A tyrosine on one of the target's helices is the landmark of this site, which takes in both helical surface and a nearby strand. The target is a toxin from Cyanophyceae, possibly just one domain of it, and the binder is a nanobody of 124 residues.

Target sequence: MSKEHRNVKLTLQAEEEFLEIYLYGKENWGKERAELFIIALYERFRLLCNNPEIGRKRDEFYPGCRSWIFENYVIFYQIKDTELEIIGVIHGSKDINLSR

Starting nanobody: QVQLQESGGGLVQPGGSLRLSCAASGRGFIFYTMGWFRQAPGKGREFVASIQPLGSPKDYTDSVKGRFTISRDNAKNTMYLQMNNLKPEDTATYYCARDQDVLRGGPAEDYDHWGQGTQVTVSS

Predicted starting complex, target first:
């Protein structure tokens, strides 16, 4: 049985959160380290694509929502037929608000 | 949500240069792979170049390596294709496109947003 590669898509909220993470990192660590951190996040998404059910079920936030901890962030995502949809990437110290 | 608009095409003599621009509307431009494709009359759409998120890595089809340079200005949500030493075989409609996958570029069918195209004609 061939397992099709899932595309990784971002919601608008996840896009905004990525931008915030990148801008914060640029200001505090410099451009190179900020870019490396975003690349590390992308590699975590690849891991989740290969094993999407390893994330903790979080249906209290979104039907079908799962989460995975990476560094000081929690990745929230949903498994779909042809894609892994990243719903949010939220710092563990912040209140969780997932919409859209 | 994302709309793409190419500009910068035109008529140029062999050996000349053009710079194509692709203006993107919408948020999150910097986190997606962007690509340039071209289509000559009677032919299918051909991959030309792609640029992954954050500006690197870049990829090019063999026939344009060393002559074309893809770049992006994430502050302006704009991608560019600098085309030098143009040849008649570069004549085509050039399209910019955004890959639906944030991790890597792929074939044309992986691209989910396309511009209208800009004509490049190289002739004496």
């Amino acid at each position: 049985m061939s397992k099709e590669h899932r595309n990784v898509k971002l919601t608008l909220q996840a896009e905004e959160e990525f931008l915030e993470i990148y801008l914060y990192g640029k200001e505090n660590w410099g451009k190179e380290r900020a870019e490396l951190f975003i690349i590390a996040l992308y590699e975590r998404f690849r891991l989740l694509c290969n094993n999407p059910e390893i994330g903790r079920k979080r249906d209290e936030f979104y039907p079908g929502c799962r989460s995975w901890i990476f560094e000081n962030y929690v990745i929230f995502y949903q498994i779909k037929d042809t894609e892994l949809e990243i719903i949010g990437v939220i710092h563990g110290s912040k209140d969780i608000n997932l919409s859209r | 949500q994302v709309q793409l608009q190419e500009s910068g095409g035109g008529l140029v003599q062999p050996g000349g240069s053009l710079r194509l621009s692709c203006a993107a509307s919408g948020r999150g431009f910097i986190f997606y792979t962007m690509g340039w494709f071209r289509q000559a009359p009677g032919k299918g759409r051909e991959f030309v170049a792609s640029i992954q998120p954050l500006g690197s890595p870049k990829d090019y089809t063999d026939s344009v390596k060393g002559r074309f340079t893809i770049s992006r200005d994430n502050a302006k949500n704009t991608m560019y294709l600098q085309m030098n030493n143009l040849k008649p075989e570069d004549t085509a409609t050039y399209y910019c496109a955004r890959d639906q996958d944030v991790l890597r570029g792929g074939p044309a069918e992986d691209y989910d947003h396309w511009g209208q195209g800009t004509q490049v004609t190289v002739s004496s």

Numbering runs sequentially along each chain, with no antibody scheme. The structures, and all the effects on binding described here, are computed predictions rather than measurements.

That tyrosine is Tyr42, and all three nanobody loops reach it. CDR1 also lies against target Glu15, Glu16, Phe18, Leu19 and Tyr22, CDR2 meets Glu35 and Ile38, and CDR3 follows the strand from Asn7 to Leu10. Each mutant changes the best design so far and is compared with it.

## Mutant 1: R27K and F31R

In CDR1, Arg27 forms a salt bridge with target Glu16, while Phe31 rests on Phe18 and Leu19 and hydrogen-bonds through its backbone to Tyr42. The modelled interaction gets weaker, with no reliable pose. Lysine keeps the charge at 27, so arginine in a greasy patch is the likelier problem.

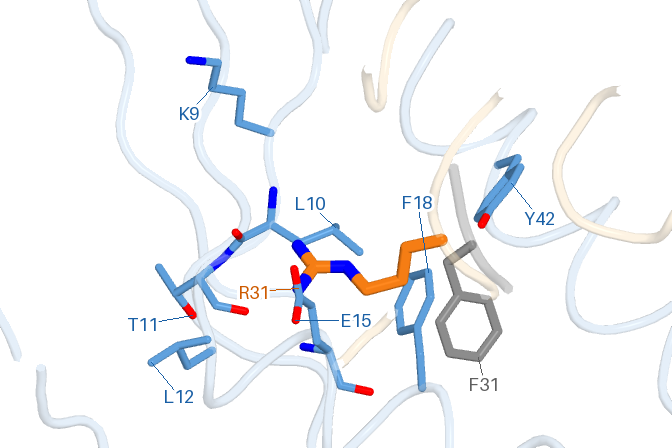
F31R laid onto the earlier pose near target Glu15, Phe18 and Tyr42, with the old side chain gray, the new one orange and target residues blue. Throughout, dashed lines are the polar contacts of just the one model drawn; the discussion ignores those that don't recur across predictions.

## Mutant 2: I30W and Y32G

Nanobody Ile30 leans on target Tyr22, and Tyr32 lies against Glu15 and hydrogen-bonds to it. Predicted affinity falls, and the nanobody's placement becomes uncertain. Glycine removes the whole side chain at 32, while tryptophan may be too bulky at 30.

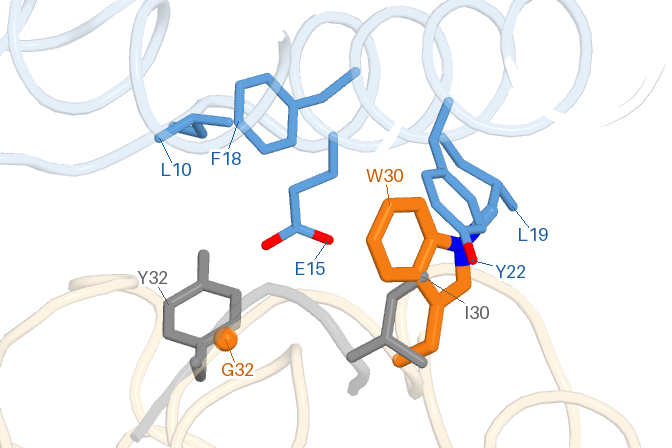
I30W and Y32G with target Glu15, Leu19 and Tyr22.

## Mutant 3: I30M and L103K

Ile30 gives up its branched shape beside target Tyr22, and CDR3's Leu103, nestled among target Val8, Tyr42 and Arg46, becomes lysine. The result is a predicted loss without a trustworthy pose. A positive charge probably sits badly between nonpolar surfaces and an arginine.

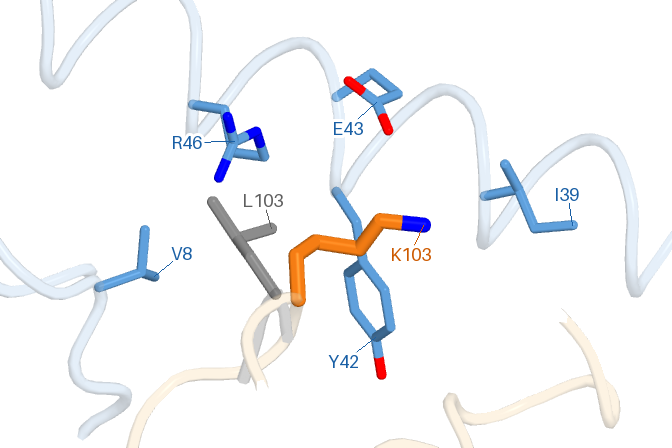
L103K with target Val8, Tyr42 and Arg46.

## Mutant 4: I30V and Y32S

Both mutations shrink CDR1 side chains, those touching target Tyr22 and Glu15 respectively. The pair is predicted to diminish binding, and no dependable complex emerges. Serine has a hydroxyl but presumably lacks tyrosine's reach.

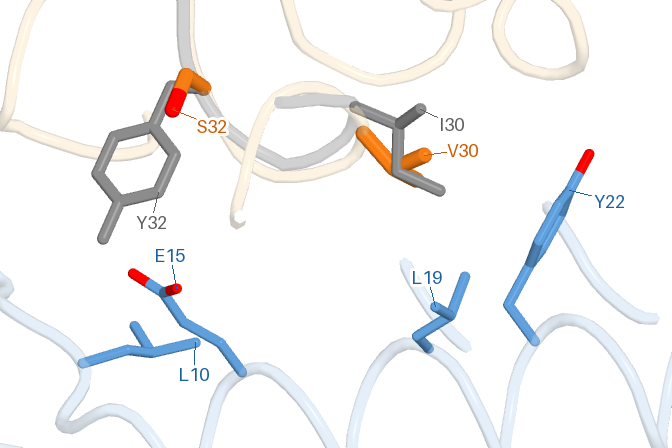
Y32S and I30V with target Glu15, Leu19 and Tyr22.

## Mutant 5: Y32L and D101T

Tyr32 loses its ring beside target Glu15, and Asp101, which touches target Asn7 from CDR3, becomes threonine. Again the modelled interaction weakens and the pose is unresolved. Leucine may be a poor substitute for a flat ring, though threonine could share the blame.

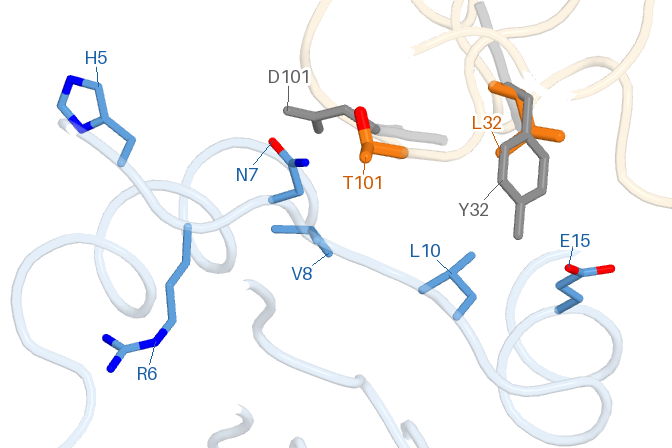
D101T and Y32L with target Asn7, Val8 and Glu15.

## Mutant 6: Q100L and L103Q

Nanobody Gln100 lies along target Asn7 and Lys9, and Leu103 sits by Val8, Tyr42 and Arg46. Exchanging their side chains brings a predicted loss, with no convincing docked structure. A polar amide at 103 plausibly gives up useful hydrophobic contact.

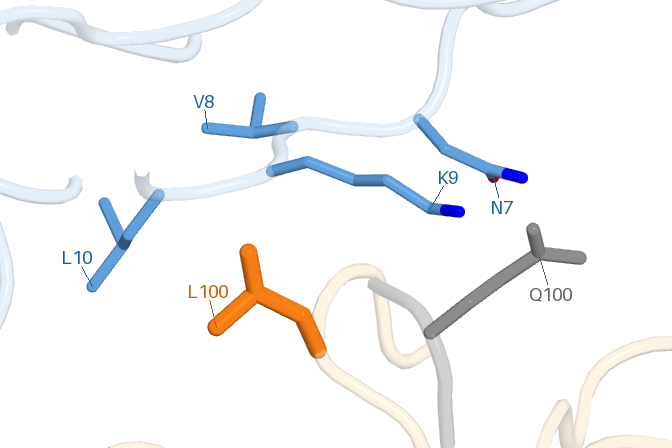
Q100L laid onto the earlier pose beside target Asn7 and Lys9.

## Mutant 7: Y32T and L103F

Threonine replaces the tyrosine facing target Glu15, and phenylalanine replaces the leucine beside target Tyr42. Predicted affinity drops, and the pose is too uncertain to read. Phenylalanine might crowd its neighbours, but losing the ring at 32 could be explanation enough.

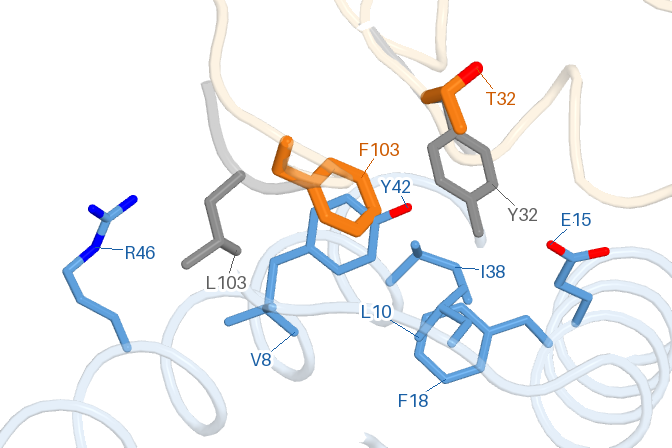
L103F and Y32T laid onto the earlier pose near target Val8, Glu15, Tyr42 and Arg46.

## Mutant 8: Y32F and D101N

These mutations remove the hydroxyl that Tyr32 offers target Glu15 and the charge on Asp101 beside target Asn7. Predicted binding is essentially unchanged, so the starting design stays. Phe32 touches target Leu10 and Glu15, and Asn101 hydrogen-bonds to Asn7. The ring at 32 seems to matter more than its hydroxyl, although the new bond could be masking a cost.

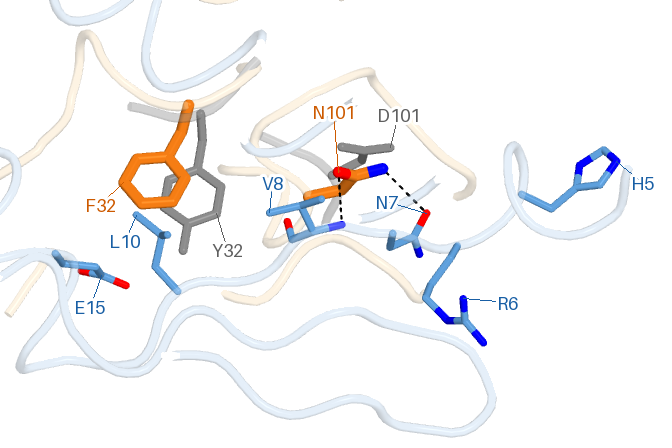
D101N and Y32F with target Asn7, Leu10 and Glu15.

## Mutant 9: Y32E and L103I

Tyr32, the partner of target Glu15, becomes an acid, and Leu103 becomes its isomer beside target Val8 and Tyr42. The modelled interaction gets weaker, with no credible placement. Repulsion between the glutamates is a likely cause, so this says little about isoleucine.

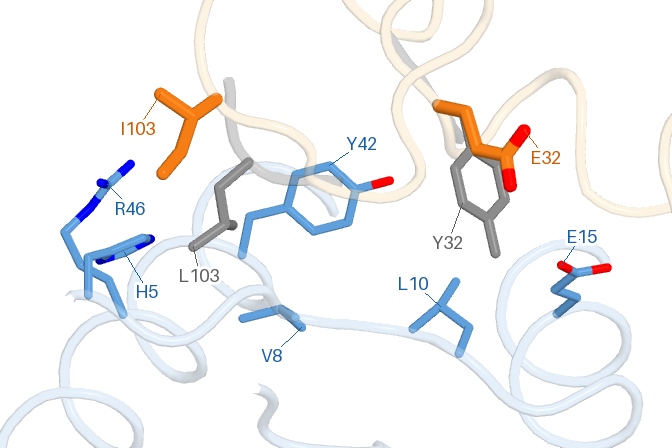
L103I and Y32E laid onto the earlier pose near target Val8, Glu15 and Tyr42.

## Mutant 10: G28K and R104K

CDR1's Gly28 only grazes target Glu15, and CDR3's Arg104 has no consistent partner. Predicted affinity holds about level, and neither mutation is kept. Lys28 lies against target Glu15 and Glu16, forming a salt bridge with the latter, while Lys104 brushes His5 and Asn7. Exposed salt bridges often earn little because water competes for both charges.

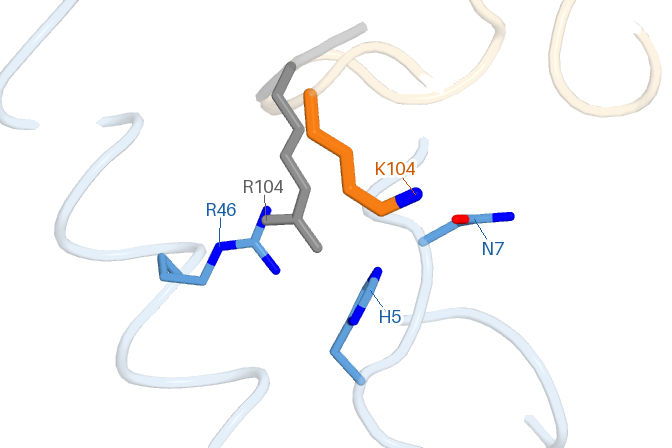
R104K with target His5, Asn7 and Arg46.

## Mutant 11: V102M and L103Q

Nanobody Val102 pairs backbone to backbone with target Val8 and touches Val8 and Leu10, next to Leu103's spot by Tyr42. Replacing both is predicted to diminish binding and leaves the pose in doubt. Methionine favors strand geometry less than valine does, and glutamine again puts polarity at 103.

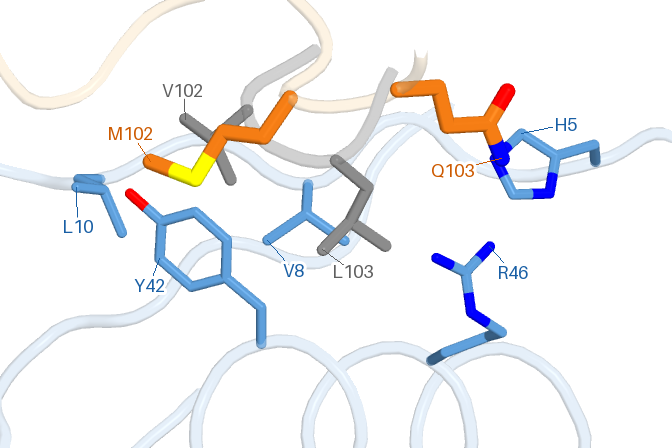
L103Q and V102M laid onto the earlier pose near target Val8, Leu10 and Tyr42.

## Mutant 12: F31L and Q100W

Phe31 covers target Phe18 and Leu19, and Gln100 runs beside target Asn7 and Lys9. Here there is a predicted gain, making this the best design so far.

Leu31 touches target Glu15 and Phe18 and retains the backbone bond to Tyr42, while Trp100 keeps glutamine's partners. Elsewhere, Arg27 meets target Leu19, Val102 reaches Tyr42 and Arg104 hydrogen-bonds to Asn7. Leucine may let the loops settle closer, or the indole may cover the strand better; the pair cannot separate these effects.

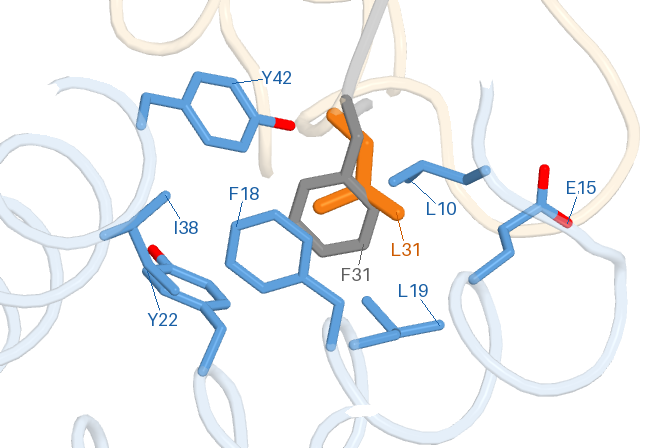
F31L with target Glu15, Phe18, Leu19 and Tyr42.

## Mutant 13: R27Q and L31K

Arg27 now rests on target Leu19, and Leu31 on Glu15 and Phe18. With both replaced, predicted affinity falls sharply and no reliable pose remains. As with arginine earlier, a charge at 31 probably suits this spot poorly, though glutamine at 27 may contribute.

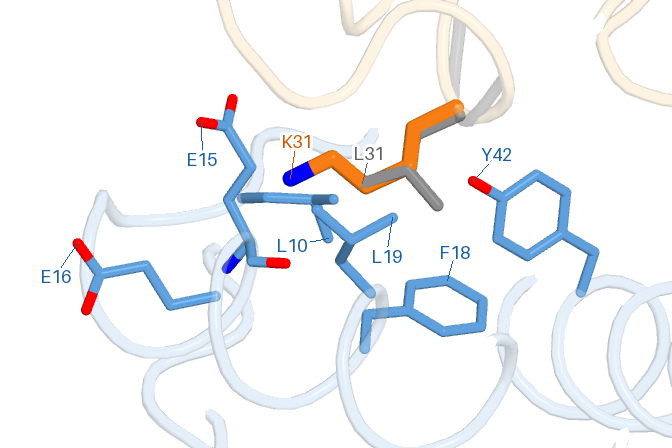
L31K laid onto the earlier pose near target Glu15, Phe18 and Tyr42.

## Mutant 14: G28Y and D101N

Gly28 just skims target Leu19, while Asp101 touches Asn7 and hydrogen-bonds to the backbone of Val8. The modelled interaction gets stronger, and both mutations carry forward.

Tyr28 spreads over target Glu15 and Leu19 and hydrogen-bonds to Glu16. Asn101 keeps aspartate's contacts and adds a hydrogen bond to Asn7. Arg27 also recovers its salt bridge with target Glu16, and Trp100 reaches Glu83. Filling the space at 28 is an appealing explanation, but D101N may help too.

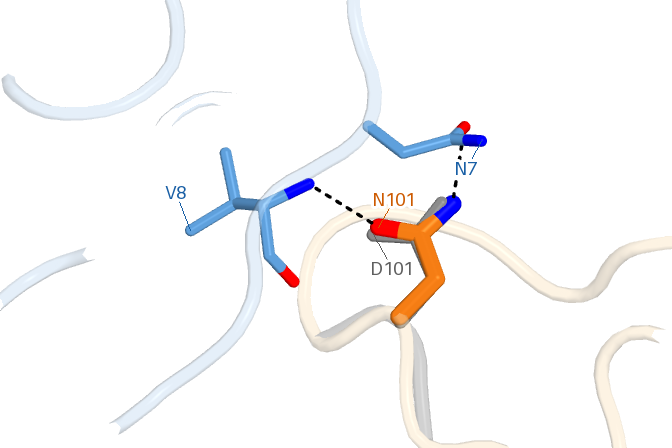
D101N with target Asn7 and Val8.

## Mutant 15: L54V and R104G

CDR2's Leu54 contacts target Glu35, Ile38 and Ile39, whereas Arg104 now hardly touches target His5. Trimming both is predicted to boost binding greatly, and this becomes the best design so far.

Val54 has the same partners and Gly104 has no lasting ones, so the contacts do not explain the gain. Possibly valine fits more snugly, or glycine eases the CDR3 turn and removes a charge near target Arg46.

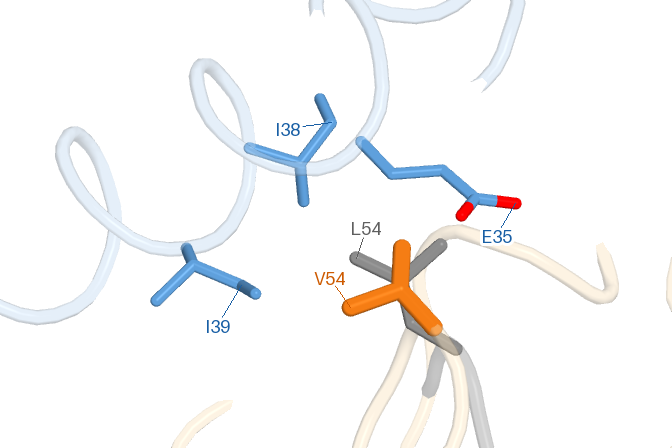
L54V with target Glu35, Ile38 and Ile39.

## Mutant 16: Y28W and L103D

Tyr28 engages target Glu15, Glu16 and Leu19, and Leu103 fits among Val8, Tyr42, Phe45 and Arg46. A large predicted loss follows. Trp28 keeps only Glu15, and Arg27's salt bridge disappears, although Leu31 gains target Leu19. Asp103 forms a salt bridge with Arg46 but abandons the hydrophobic contacts, apparently a poor trade.

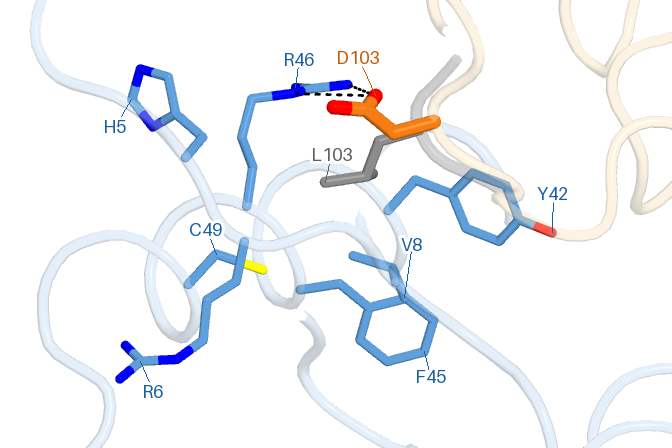
L103D with target Val8, Tyr42, Phe45 and Arg46.

## Mutant 17: Y28G and Y32S

Both CDR1 tyrosines flanking target Glu15 are removed. The modelled interaction gets much weaker. Gly28 scarcely reaches Glu15, Ser32 has no steady partner, and Leu103 loses target Tyr42 and Phe45. New contacts, including a salt bridge from nanobody Arg98 to Glu15, fail to compensate. The rings may help seat the whole binder.

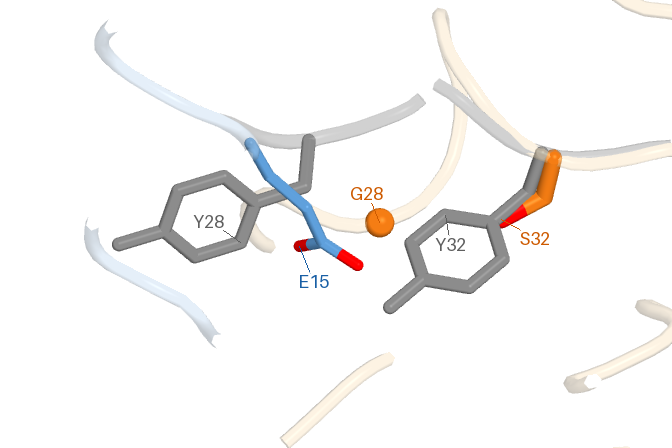
Y28G and Y32S near target Glu15, with the old binder laid onto the new pose.

## Mutant 18: Y28E and Y32N

The same tyrosines, hydrogen-bonded to target Glu16 and Glu15, become an acid and an amide. Predicted affinity falls steeply. Glu28 touches only target Leu19, and Asn32 makes no lasting contact. Arg98 again pairs with Glu15, but Leu31 loses target Leu10 and Leu103 loses Phe45. Lost ring surface and an acid near target glutamates probably both hurt.

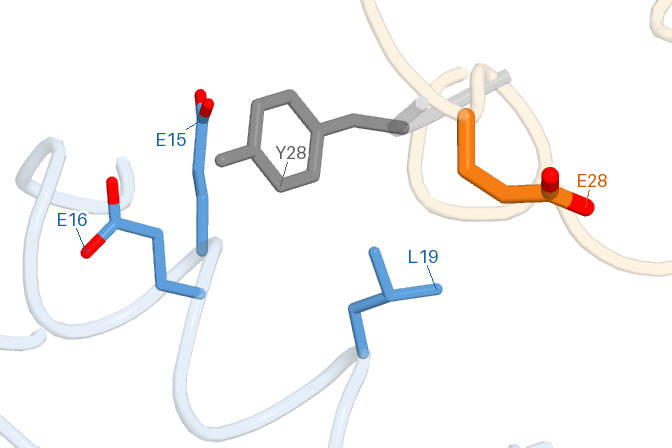
Y28E with target Glu15, Glu16 and Leu19.

## Mutant 19: L31A and R98S

Leu31 sits among target Leu10, Glu15 and Phe18, while CDR3's Arg98 lightly brushes Glu15. The predicted loss is large, and the complex cannot be placed with confidence. Alanine likely leaves a gap, and Arg98 may support the loop in ways its target contacts do not show.

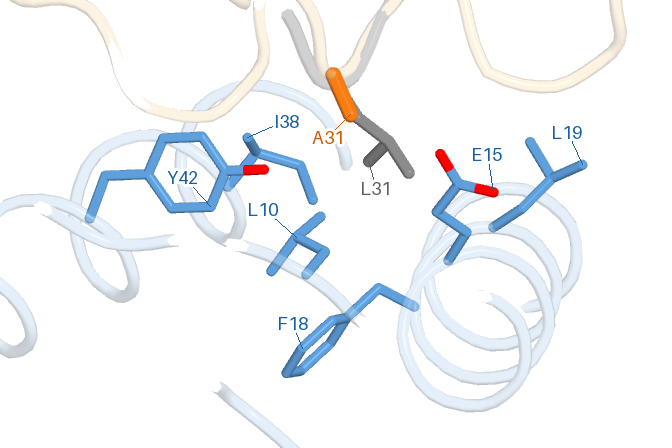
L31A laid onto the earlier pose near target Leu10, Glu15, Phe18 and Tyr42.

## The overall best design

Mutant 15 is the overall best, carrying G28Y, F31L, L54V, Q100W, D101N and R104G. Its modelled interface is confident, and its predicted binding is far stronger than the starting nanobody's.

Final nanobody: QVQLQESGGGLVQPGGSLRLSCAASGRYFILYTMGWFRQAPGKGREFVASIQPVGSPKDYTDSVKGRFTISRDNAKNTMYLQMNNLKPEDTATYYCARDWNVLGGGPAEDYDHWGQGTQVTVSS

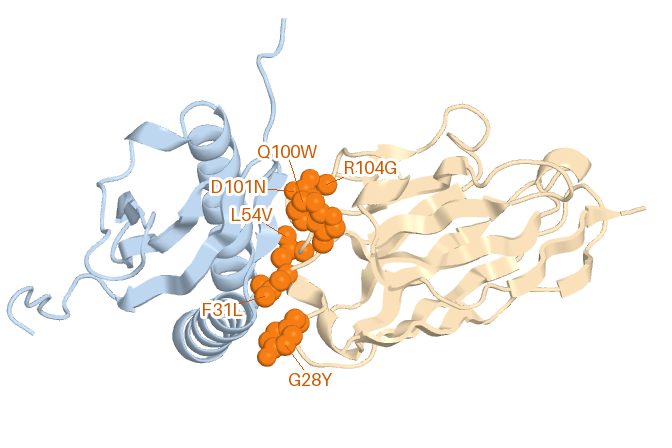
The final complex, with the target pale blue, the binder pale orange and side chains that differ from the start as orange spheres.

## What this target wants

Because mutations came in pairs, individual preferences are inferences. Around target Tyr42, the predictions favor medium-sized hydrophobic side chains: nanobody Leu31 against Leu10 and Phe18, Leu103 against Val8 and Phe45, and Val54 against Ile38 and Ile39. The favored design also keeps Ile30 on target Tyr22, Pro53 on Tyr42 and Gln52 hydrogen-bonded to Arg46.

At target Glu15 and Glu16, they favor tyrosine at nanobody position 28 and an aromatic ring at 32, with Arg27 supplying a salt bridge. Along the target strand, they favor Trp100 over Asn7 and Lys9, Asn101 for hydrogen bonding and Val102 paired with the Val8 backbone, with glycine at 104.

Avoid charge or a tiny side chain at 31, polar residues at 103, acids facing the target's glutamates, and loss of the ring at 32. In these predictions, a new salt bridge does not make up for lost close packing.